# Side-chain swaps in a nanobody against an LRAT domain-containing protein

The target is an LRAT domain-containing protein from Autobranchia.

Target sequence: MEMSSAKHFHDFSINSENITEYRLLRRGDLLAVEGEQEGIQYFHQGIFLGHDKGIAEFGGATKRNATVRNVDLLQFTNYGKRRLVRILVNNQNCLPPEEAAQNAEKLIENPHRWGPYDLLANNCEHFAMKCKTGVAVSFQVIQRLRECLKNPLQIIRYAGASSGGVGSGFGSLGSR

Starting nanobody, numbered sequentially along the chain: EVQLVESGGGLVQAGGSLRLSCVASGIDVADYRLAWYRQPPGNERDWVATIYEDDTFYADSVKGRFTVSRDNAKNTLYLQMNSLEPEDTATYYCWDYANNIWGQGTLVTVSS

Here is the predicted structure of the unmutated complex.
Amino acid sequence: MEMSSAKHFHDFSINSENITEYRLLRRGDLLAVEGEQEGIQYFHQGIFLGHDKGIAEFGGATKRNATVRNVDLLQFTNYGKRRLVRILVNNQNCLPPEEAAQNAEKLIENPHRWGPYDLLANNCEHFAMKCKTGVAVSFQVIQRLRECLKNPLQIIRYAGASSGGVGSGFGSLGSR
Amino acid sequence: EVQLVESGGGLVQAGGSLRLSCVASGIDVADYRLAWYRQPPGNERDWVATIYEDDTFYADSVKGRFTVSRDNAKNTLYLQMNSLEPEDTATYYCWDYANNIWGQGTLVTVSS
Repeated sequence: MEMSSAKHFHDFSINSENITEYRLLRRGDLLAVEGEQEGIQYFHQGIFLGHDKGIAEFGGATKRNATVRNVDLLQFTNYGKRRLVRILVNNQNCLPPEEAAQNAEKLIENPHRWGPYDLLANNCEHFAMKCKTGVAVSFQVIQRLRECLKNPLQIIRYAGASSGGVGSGFGSLGSR
Repeated sequence: EVQLVESGGGLVQAGGSLRLSCVASGIDVADYRLAWYRQPPGNERDWVATIYEDDTFYADSVKGRFTVSRDNAKNTLYLQMNSLEPEDTATYYCWDYANNIWGQGTLVTVSS
């Protein structure tokens, strides 16, 4: 018995490229910036909506206040202080770029349709990946969980970062 | 087995209208992300519109002229095409994202 060739293969091929010129960004791009919270490096992600439209992200001053929102490129990069990359997902797993951007815009218009922030189950990457691919998945969480199976004390450190702010351009990521 | 069968293509004058149908079997159209693509002569397939749950999505070139919809009782996806232009001439396909299944296509020719 053979199942359809479209059955769920979860082989995401993820690469990144540094963005040195913002004019090269295109609507529907999956973007990430480097961040640090309590000594833990992470990537905050969003969907580029256009040069005059900003970036869709899931963030806020606290996890409890996090919402799907529009921020500009300066806020997203903390005024150029964060290294900006474009995340490259293999094409067969991506929705059309315009559909990805419209996914994000519809959620900005109706943010209650998106669930509450949870570092492990529903973070900024889950949101951005859902818009880009149709699948809410966080490879950063998967990688951290693998490390915790090897060293259980790492999950305490990762979970402890959950009380701070999340998202772009807010002092709460480095301060409370 | 998932199958998608398009119909409703034909010759139409510029400014005219046409409705395409895509009858699905093996899936429930209410539960799946389904899309219309088109392949102009000598070109690659281009995304046209998607429907998923209560959301519809459109390429810039068709916004305001095309409407994607479905009839769950008939298990059928529709594409209503209005204000057709010669540049809309293409073979139109419906597509099931989850199963990566394409229909055989239906030809739309828009004459000037």

All structures and binding outcomes here are computer predictions, not measurements.

## CDR2 and the rim of CDR3

Taken on its own, F57S is predicted to disfavor binding strongly. In the starting design, Phe57 of the binder's CDR2 lies against Glu99, Gln102, Asn103 and Lys106 on a target helix. These residues are polar, but the carbon stems of their side chains can make a bed for an aromatic ring. With serine, the model cannot place the binder reliably, which suggests that the broad ring helps to seat it. The starting design remains the current lead.

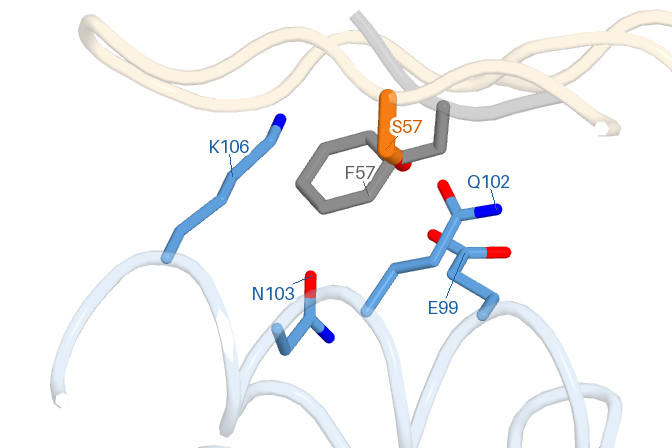
F57S beside the target's Glu99, Gln102, Asn103 and Lys106, with the old side chain in gray, the new one in orange and target residues in blue. The close-ups each come from a single predicted structure, whose polar contacts are dashed; the text goes by what most predictions agree on, which may be fewer bonds.

Compared with the current lead, the A98L mutant shows a loss of predicted affinity. Ala98, in the binder's CDR3, only grazes the target's Ala6, Lys7 and His8, whereas leucine rests against the target's Phe9. Such a hydrophobic pairing looks attractive, but making room for the larger side chain may cost more than it returns. Alanine stays.

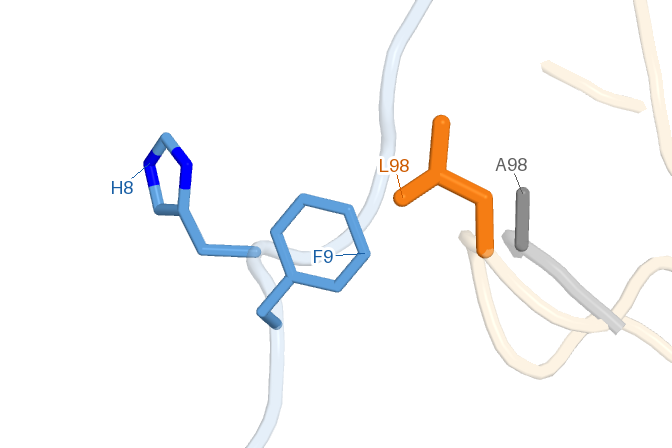
A98L with the target's His8 and Phe9.

The I101V mutant has a computed affinity that roughly matches the current lead's. Neither isoleucine nor valine at this CDR3 position keeps a lasting contact with the target, so trimming one carbon probably goes unnoticed at the interface. The swap is not carried forward.

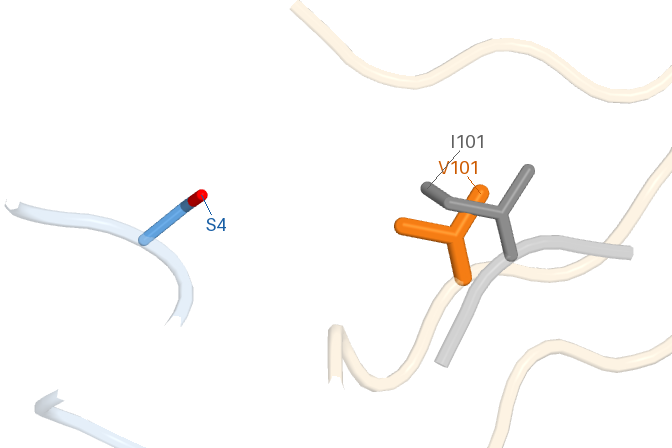
I101V with the target's Ser4.

With Y52R, the binder is expected to bind much less tightly. Tyr52 in CDR2 only brushes the target's Lys130, and the arginine mutant has no dependable docked structure. Placing a positive charge near a lysine could contribute, but so could losing a ring that supports the shape of CDR2. This mutant cannot separate the two, and tyrosine is retained.

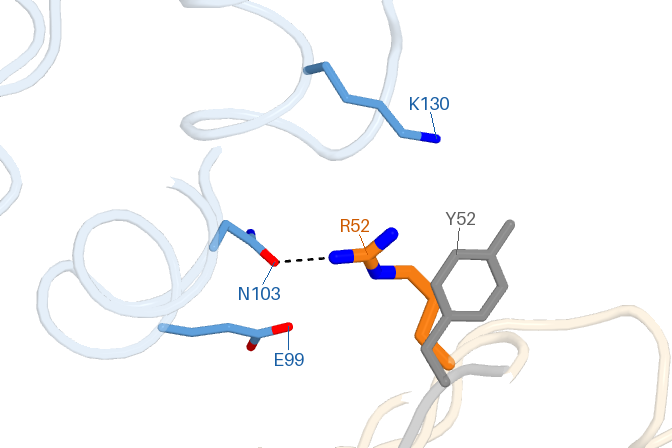
Y52R with the target's Glu99, Asn103 and Lys130.

With N99Y, the predicted affinity falls sharply. The binder's Asn99, in CDR3, makes glancing contact with Ser4 and Ala6 near the target's N-terminus, and tyrosine finds no consistent partner. Losing such light contacts does little to explain so large a drop. The ring may disturb the CDR3 loop, and the current lead keeps its asparagine.

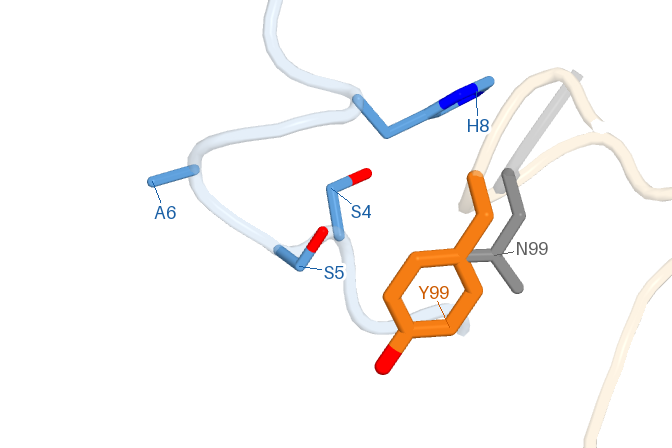
N99Y with the target's Ser4, Ser5, Ala6 and His8.

## Backbone and side-chain partners on the target

Taken on its own, Y97R appears to favor binding in the model. Tyr97 in CDR3 lies against the target's Leu95 and hydrogen-bonds to the backbone of Asn93 and Thr133. Arginine keeps the Leu95 contact but bonds instead to the backbone of Gln92 and Cys94, where a target helix gives way to a loop.

Arginine plausibly suits this spot because its long stem can lie along the leucine while its guanidinium group donates hydrogen bonds to exposed carbonyl oxygens. The Y97R mutant becomes the current lead.

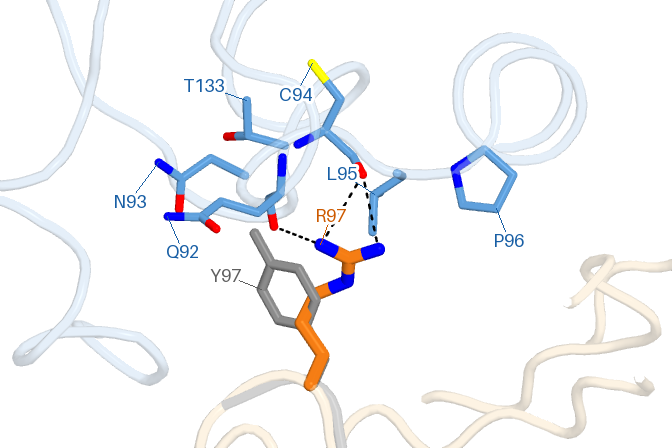
Y97R with the target's Gln92, Asn93, Cys94, Leu95, Pro96 and Thr133.

Compared with the current lead, which now carries Arg97, the F57S mutant shows a loss of predicted affinity. This time the binder docks. Ser57 still touches the target's Glu99 and Gln102 and hydrogen-bonds to Lys106, but the contact with Asn103 is gone. Elsewhere, the binder's Ala98 gains a backbone-to-backbone hydrogen bond with the target's His8. The new bonds apparently cannot make up for the surface that the ring covers, so Phe57 stays.

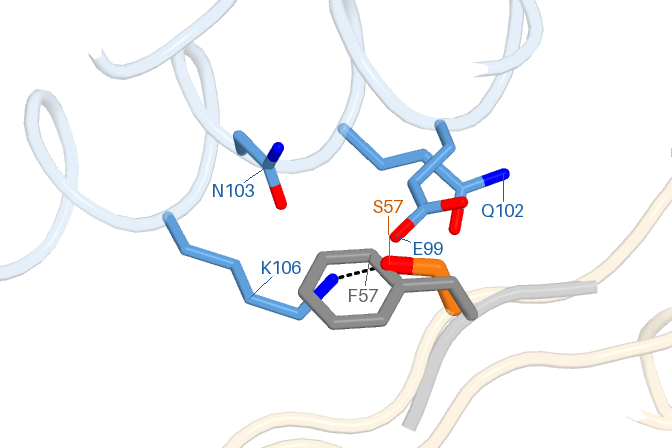
F57S in the Arg97 binder, with the target's Glu99, Gln102, Asn103 and Lys106.

The A98L mutant, made on the same background, has a lower computed affinity than the current lead. Ala98 here just reaches the target's His8, while leucine holds no stable contact at all. Leucine thus fares worse whether or not it finds the target's Phe9, which points to a problem in accommodating it. The swap is discarded.

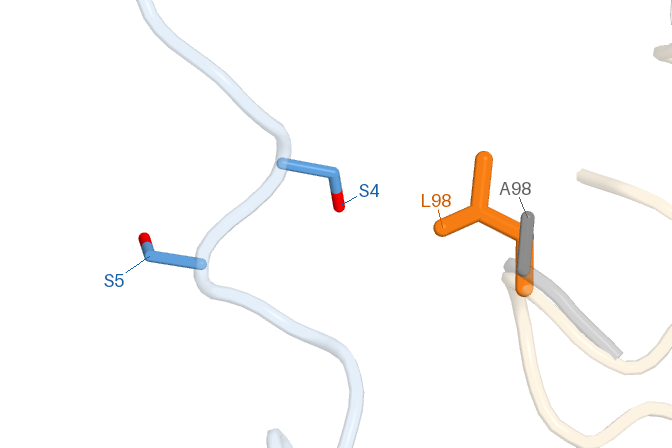
A98L in the Arg97 binder, with the target's Ser4 and Ser5.

With Y52E, the binder is expected to bind far less tightly. Glutamate turns tyrosine's light touch on the target's Lys130 into a salt bridge. The surroundings shift too: the binder's Trp47 gains a hydrogen bond to the target's Glu99, and the binder's Arg33 gains one to Asn103 but also comes close to the like charge of Lys130.

Since both a positive and a negative residue do badly at position 52, charge matching alone cannot account for the results. The likelier inference is that the tyrosine ring helps to hold this part of the interface in shape. It remains in the current lead.

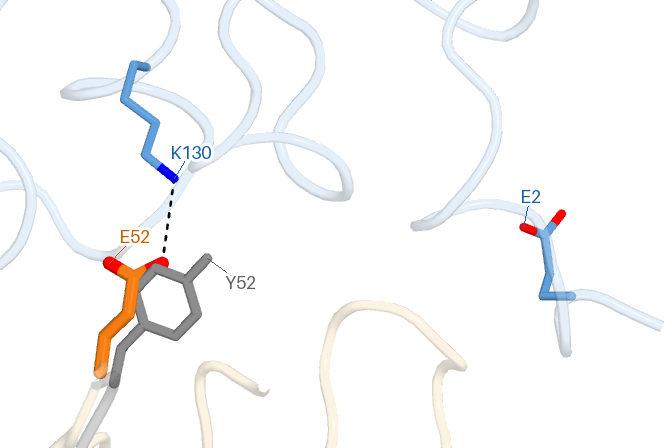
Y52E with the target's Glu2 and Lys130.

With T56G, the predicted affinity stays about where it was. Thr56 in CDR2 hydrogen-bonds to the target's Lys106 through its own backbone, and glycine does the same, so the side chain seems dispensable. The binder's Tyr52 also gains a hydrogen bond to the target's Lys130, with no evident net benefit. The current lead keeps threonine.

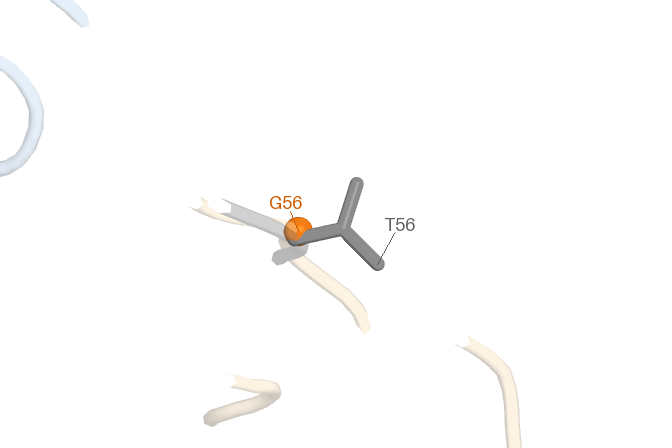
T56G, with no target residue near enough to be drawn.

## CDR3 and CDR1

Taken on its own, R97I is predicted to disfavor binding strongly. The binder's Arg97 bonds to the backbone of the target's Gln92 and Cys94 and lies along Leu95, whereas isoleucine only skims these residues. The binder's Arg33 also ends up near the positive charge of the target's Lys130. A hydrophobic residue might seem a natural partner for Leu95, but this one is short and branched, and its side chain cannot donate a hydrogen bond. Arginine is kept.

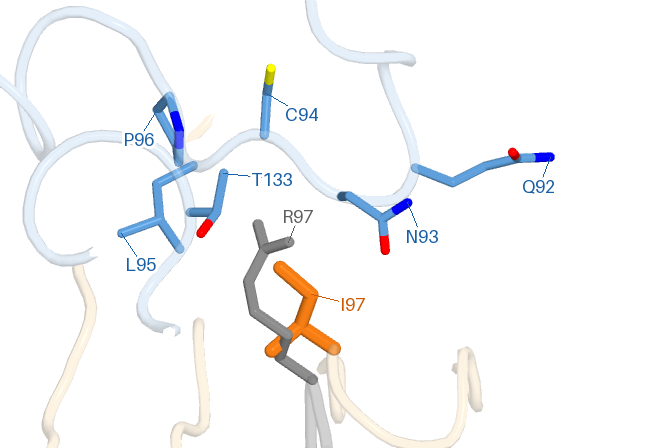
R97I with the target's Gln92, Asn93, Cys94, Leu95, Pro96 and Thr133.

Compared with the current lead, the R97N mutant shows a loss of predicted affinity, though a milder one than with isoleucine. Asparagine can donate hydrogen bonds, yet it makes none of arginine's bonds to the backbone and has only faint contact with the target's His8 and Leu95. The binder's Arg33 again approaches the target's Lys130. Polarity without reach seems insufficient, and the current lead is unchanged.

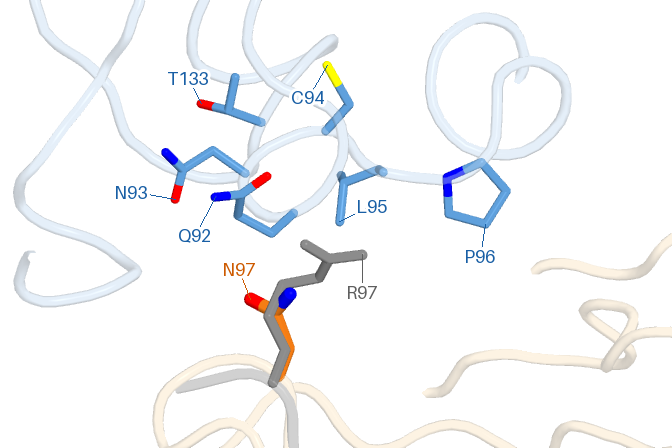
R97N with the target's Gln92, Asn93, Cys94, Leu95, Pro96 and Thr133.

The Y32D mutant has a higher computed affinity than the current lead. Position 32 lies in CDR1, and neither tyrosine nor aspartate there holds a contact with the target. The visible change is at the binder's Arg97, which now bonds to the backbone of the target's Asn93 and Cys94, in place of Gln92 and Cys94.

The effect is presumably indirect. Aspartate may help to position Arg97 or offset the binder's nearby positive charge, but the contacts do not establish either. The swap is kept, and the current lead now carries Y32D + Y97R.

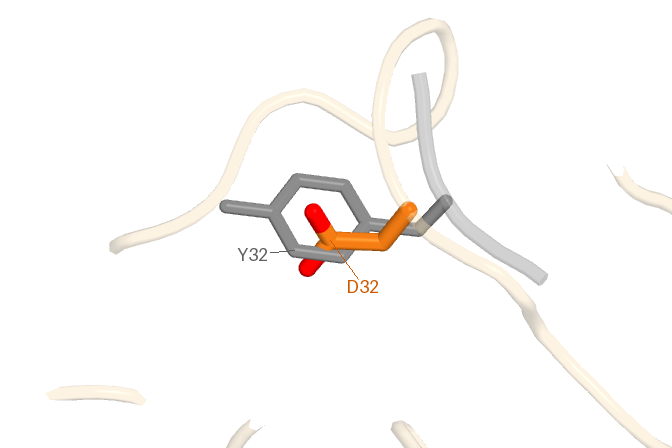
Y32D, with no target residue near enough to be drawn.

With R97Q, the binder is expected to bind much less tightly. Glutamine gives up arginine's bonds to the target's Asn93 and Cys94, along with the Leu95 contact, and bonds to the backbone of Thr133 instead. The original tyrosine also reaches Thr133, but it holds Asn93 and Leu95 as well. The series suggests that position 97 does best when it engages Leu95 and the backbone just before it together. Arg97 stays.

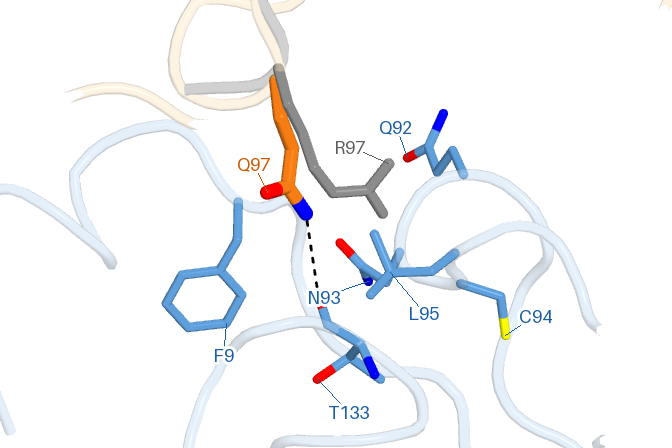
R97Q with the target's Phe9, Gln92, Asn93, Cys94, Leu95 and Thr133.

With A98Y, the predicted affinity falls. In the current lead, Ala98 lightly touches the target's Lys7 and His8, and tyrosine makes fuller contact with Lys7. As with leucine, a larger side chain brings no reward. Bulk here may unsettle CDR3 next to Arg97, although the contacts do not show this directly. Alanine is retained.

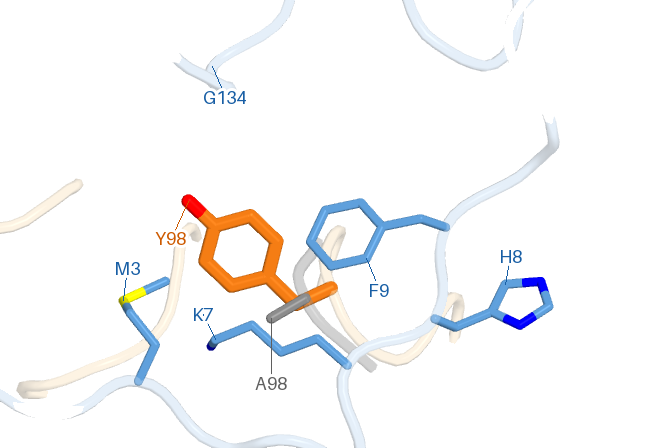
A98Y with the target's Met3, Lys7, His8, Phe9 and Gly134.

## CDR2 against the target's helices

Taken on its own, F57D is predicted to disfavor binding strongly. The swap removes the ring that covers the target's Glu99, Gln102, Asn103 and Lys106, and the model finds no convincing placement for the mutant. Aspartate could in principle pair with Lys106, but it would also bring a negative charge near Glu99. Because uncharged serine also loses ground, the missing ring is the simplest shared explanation. Phe57 remains.

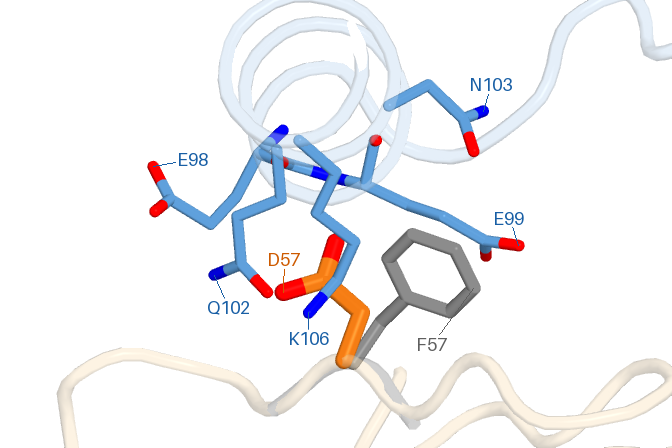
F57D laid onto the pose of the current lead, with the target's Glu98, Glu99, Gln102, Asn103 and Lys106.

Compared with the current lead, the D55Y mutant shows a large loss of predicted affinity. Asp55 in CDR2 sits against the target's Lys106 and forms a salt bridge with Arg113, a good match for this positive patch. With tyrosine, the binding mode becomes uncertain. The lost charge is a likely cause, though added bulk could also matter, and the swap is not kept.

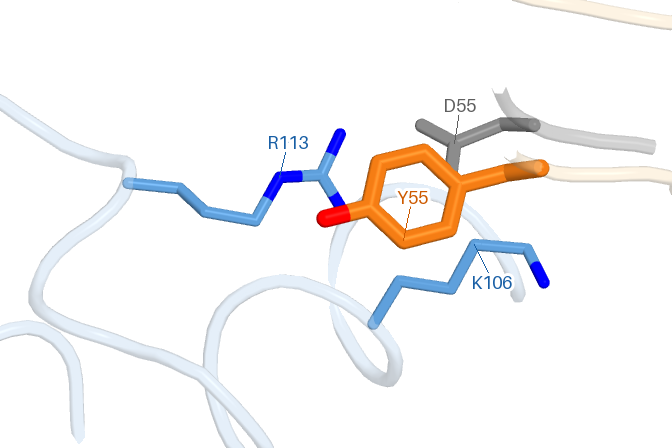
D55Y laid onto the pose of the current lead, with the target's Lys106 and Arg113.

## What the target asks of a binder

The best design overall is Y32D + Y97R. It is predicted to bind far better than the starting nanobody, and its interface is modelled with confidence.

Final sequence: EVQLVESGGGLVQAGGSLRLSCVASGIDVADDRLAWYRQPPGNERDWVATIYEDDTFYADSVKGRFTVSRDNAKNTLYLQMNSLEPEDTATYYCWDRANNIWGQGTLVTVSS

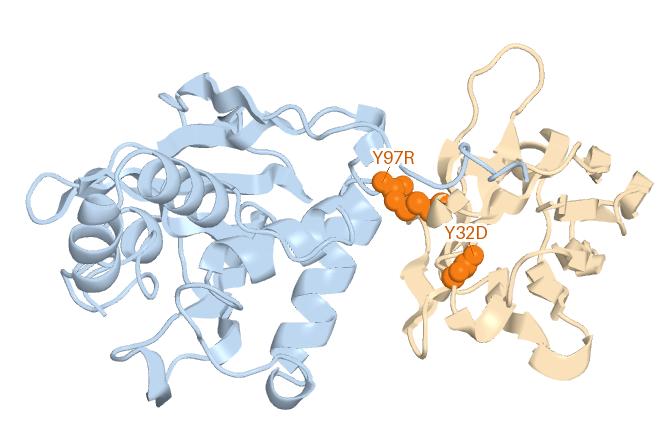
The final complex, with the target in pale blue, the binder in pale orange and the side chains changed by Y32D + Y97R as orange spheres.

The predictions favor a long hydrogen-bond donor at binder position 97, able to lie along the target's Leu95 and reach the backbone around Asn93 and Cys94. Arginine is the best of those tried, and aspartate at binder position 32 adds to the gain without a direct contact. In CDR2, they favor the ring of Phe57 across the target helix from Glu99 to Lys106, the negative charge of Asp55 opposite the target's Arg113, and tyrosine at position 52 despite its light contact.

Other binder residues contribute to the modelled interface but are untested. Arg33 forms a salt bridge with the target's Glu99 and touches Leu95, Thr50 hydrogen-bonds to Glu99, Trp47 covers Pro96, Glu98 and Glu99, and the backbone of Tyr58 bonds to Gln102. The binder's Asp60 remains near the like charge of the target's Glu98, at an unknown cost.

Binder positions 56 and 101 tolerate the smaller residues tried. The predictions discourage shorter side chains at 97, small polar ones at 57, either charge at 52 and tyrosine at 55. They also discourage bulk at Ala98 and at Asn99, which rests against the target's Lys7 in the final design. Above all, they favor preserving the fit of these side chains over chasing a new salt bridge or hydrophobic contact at its expense.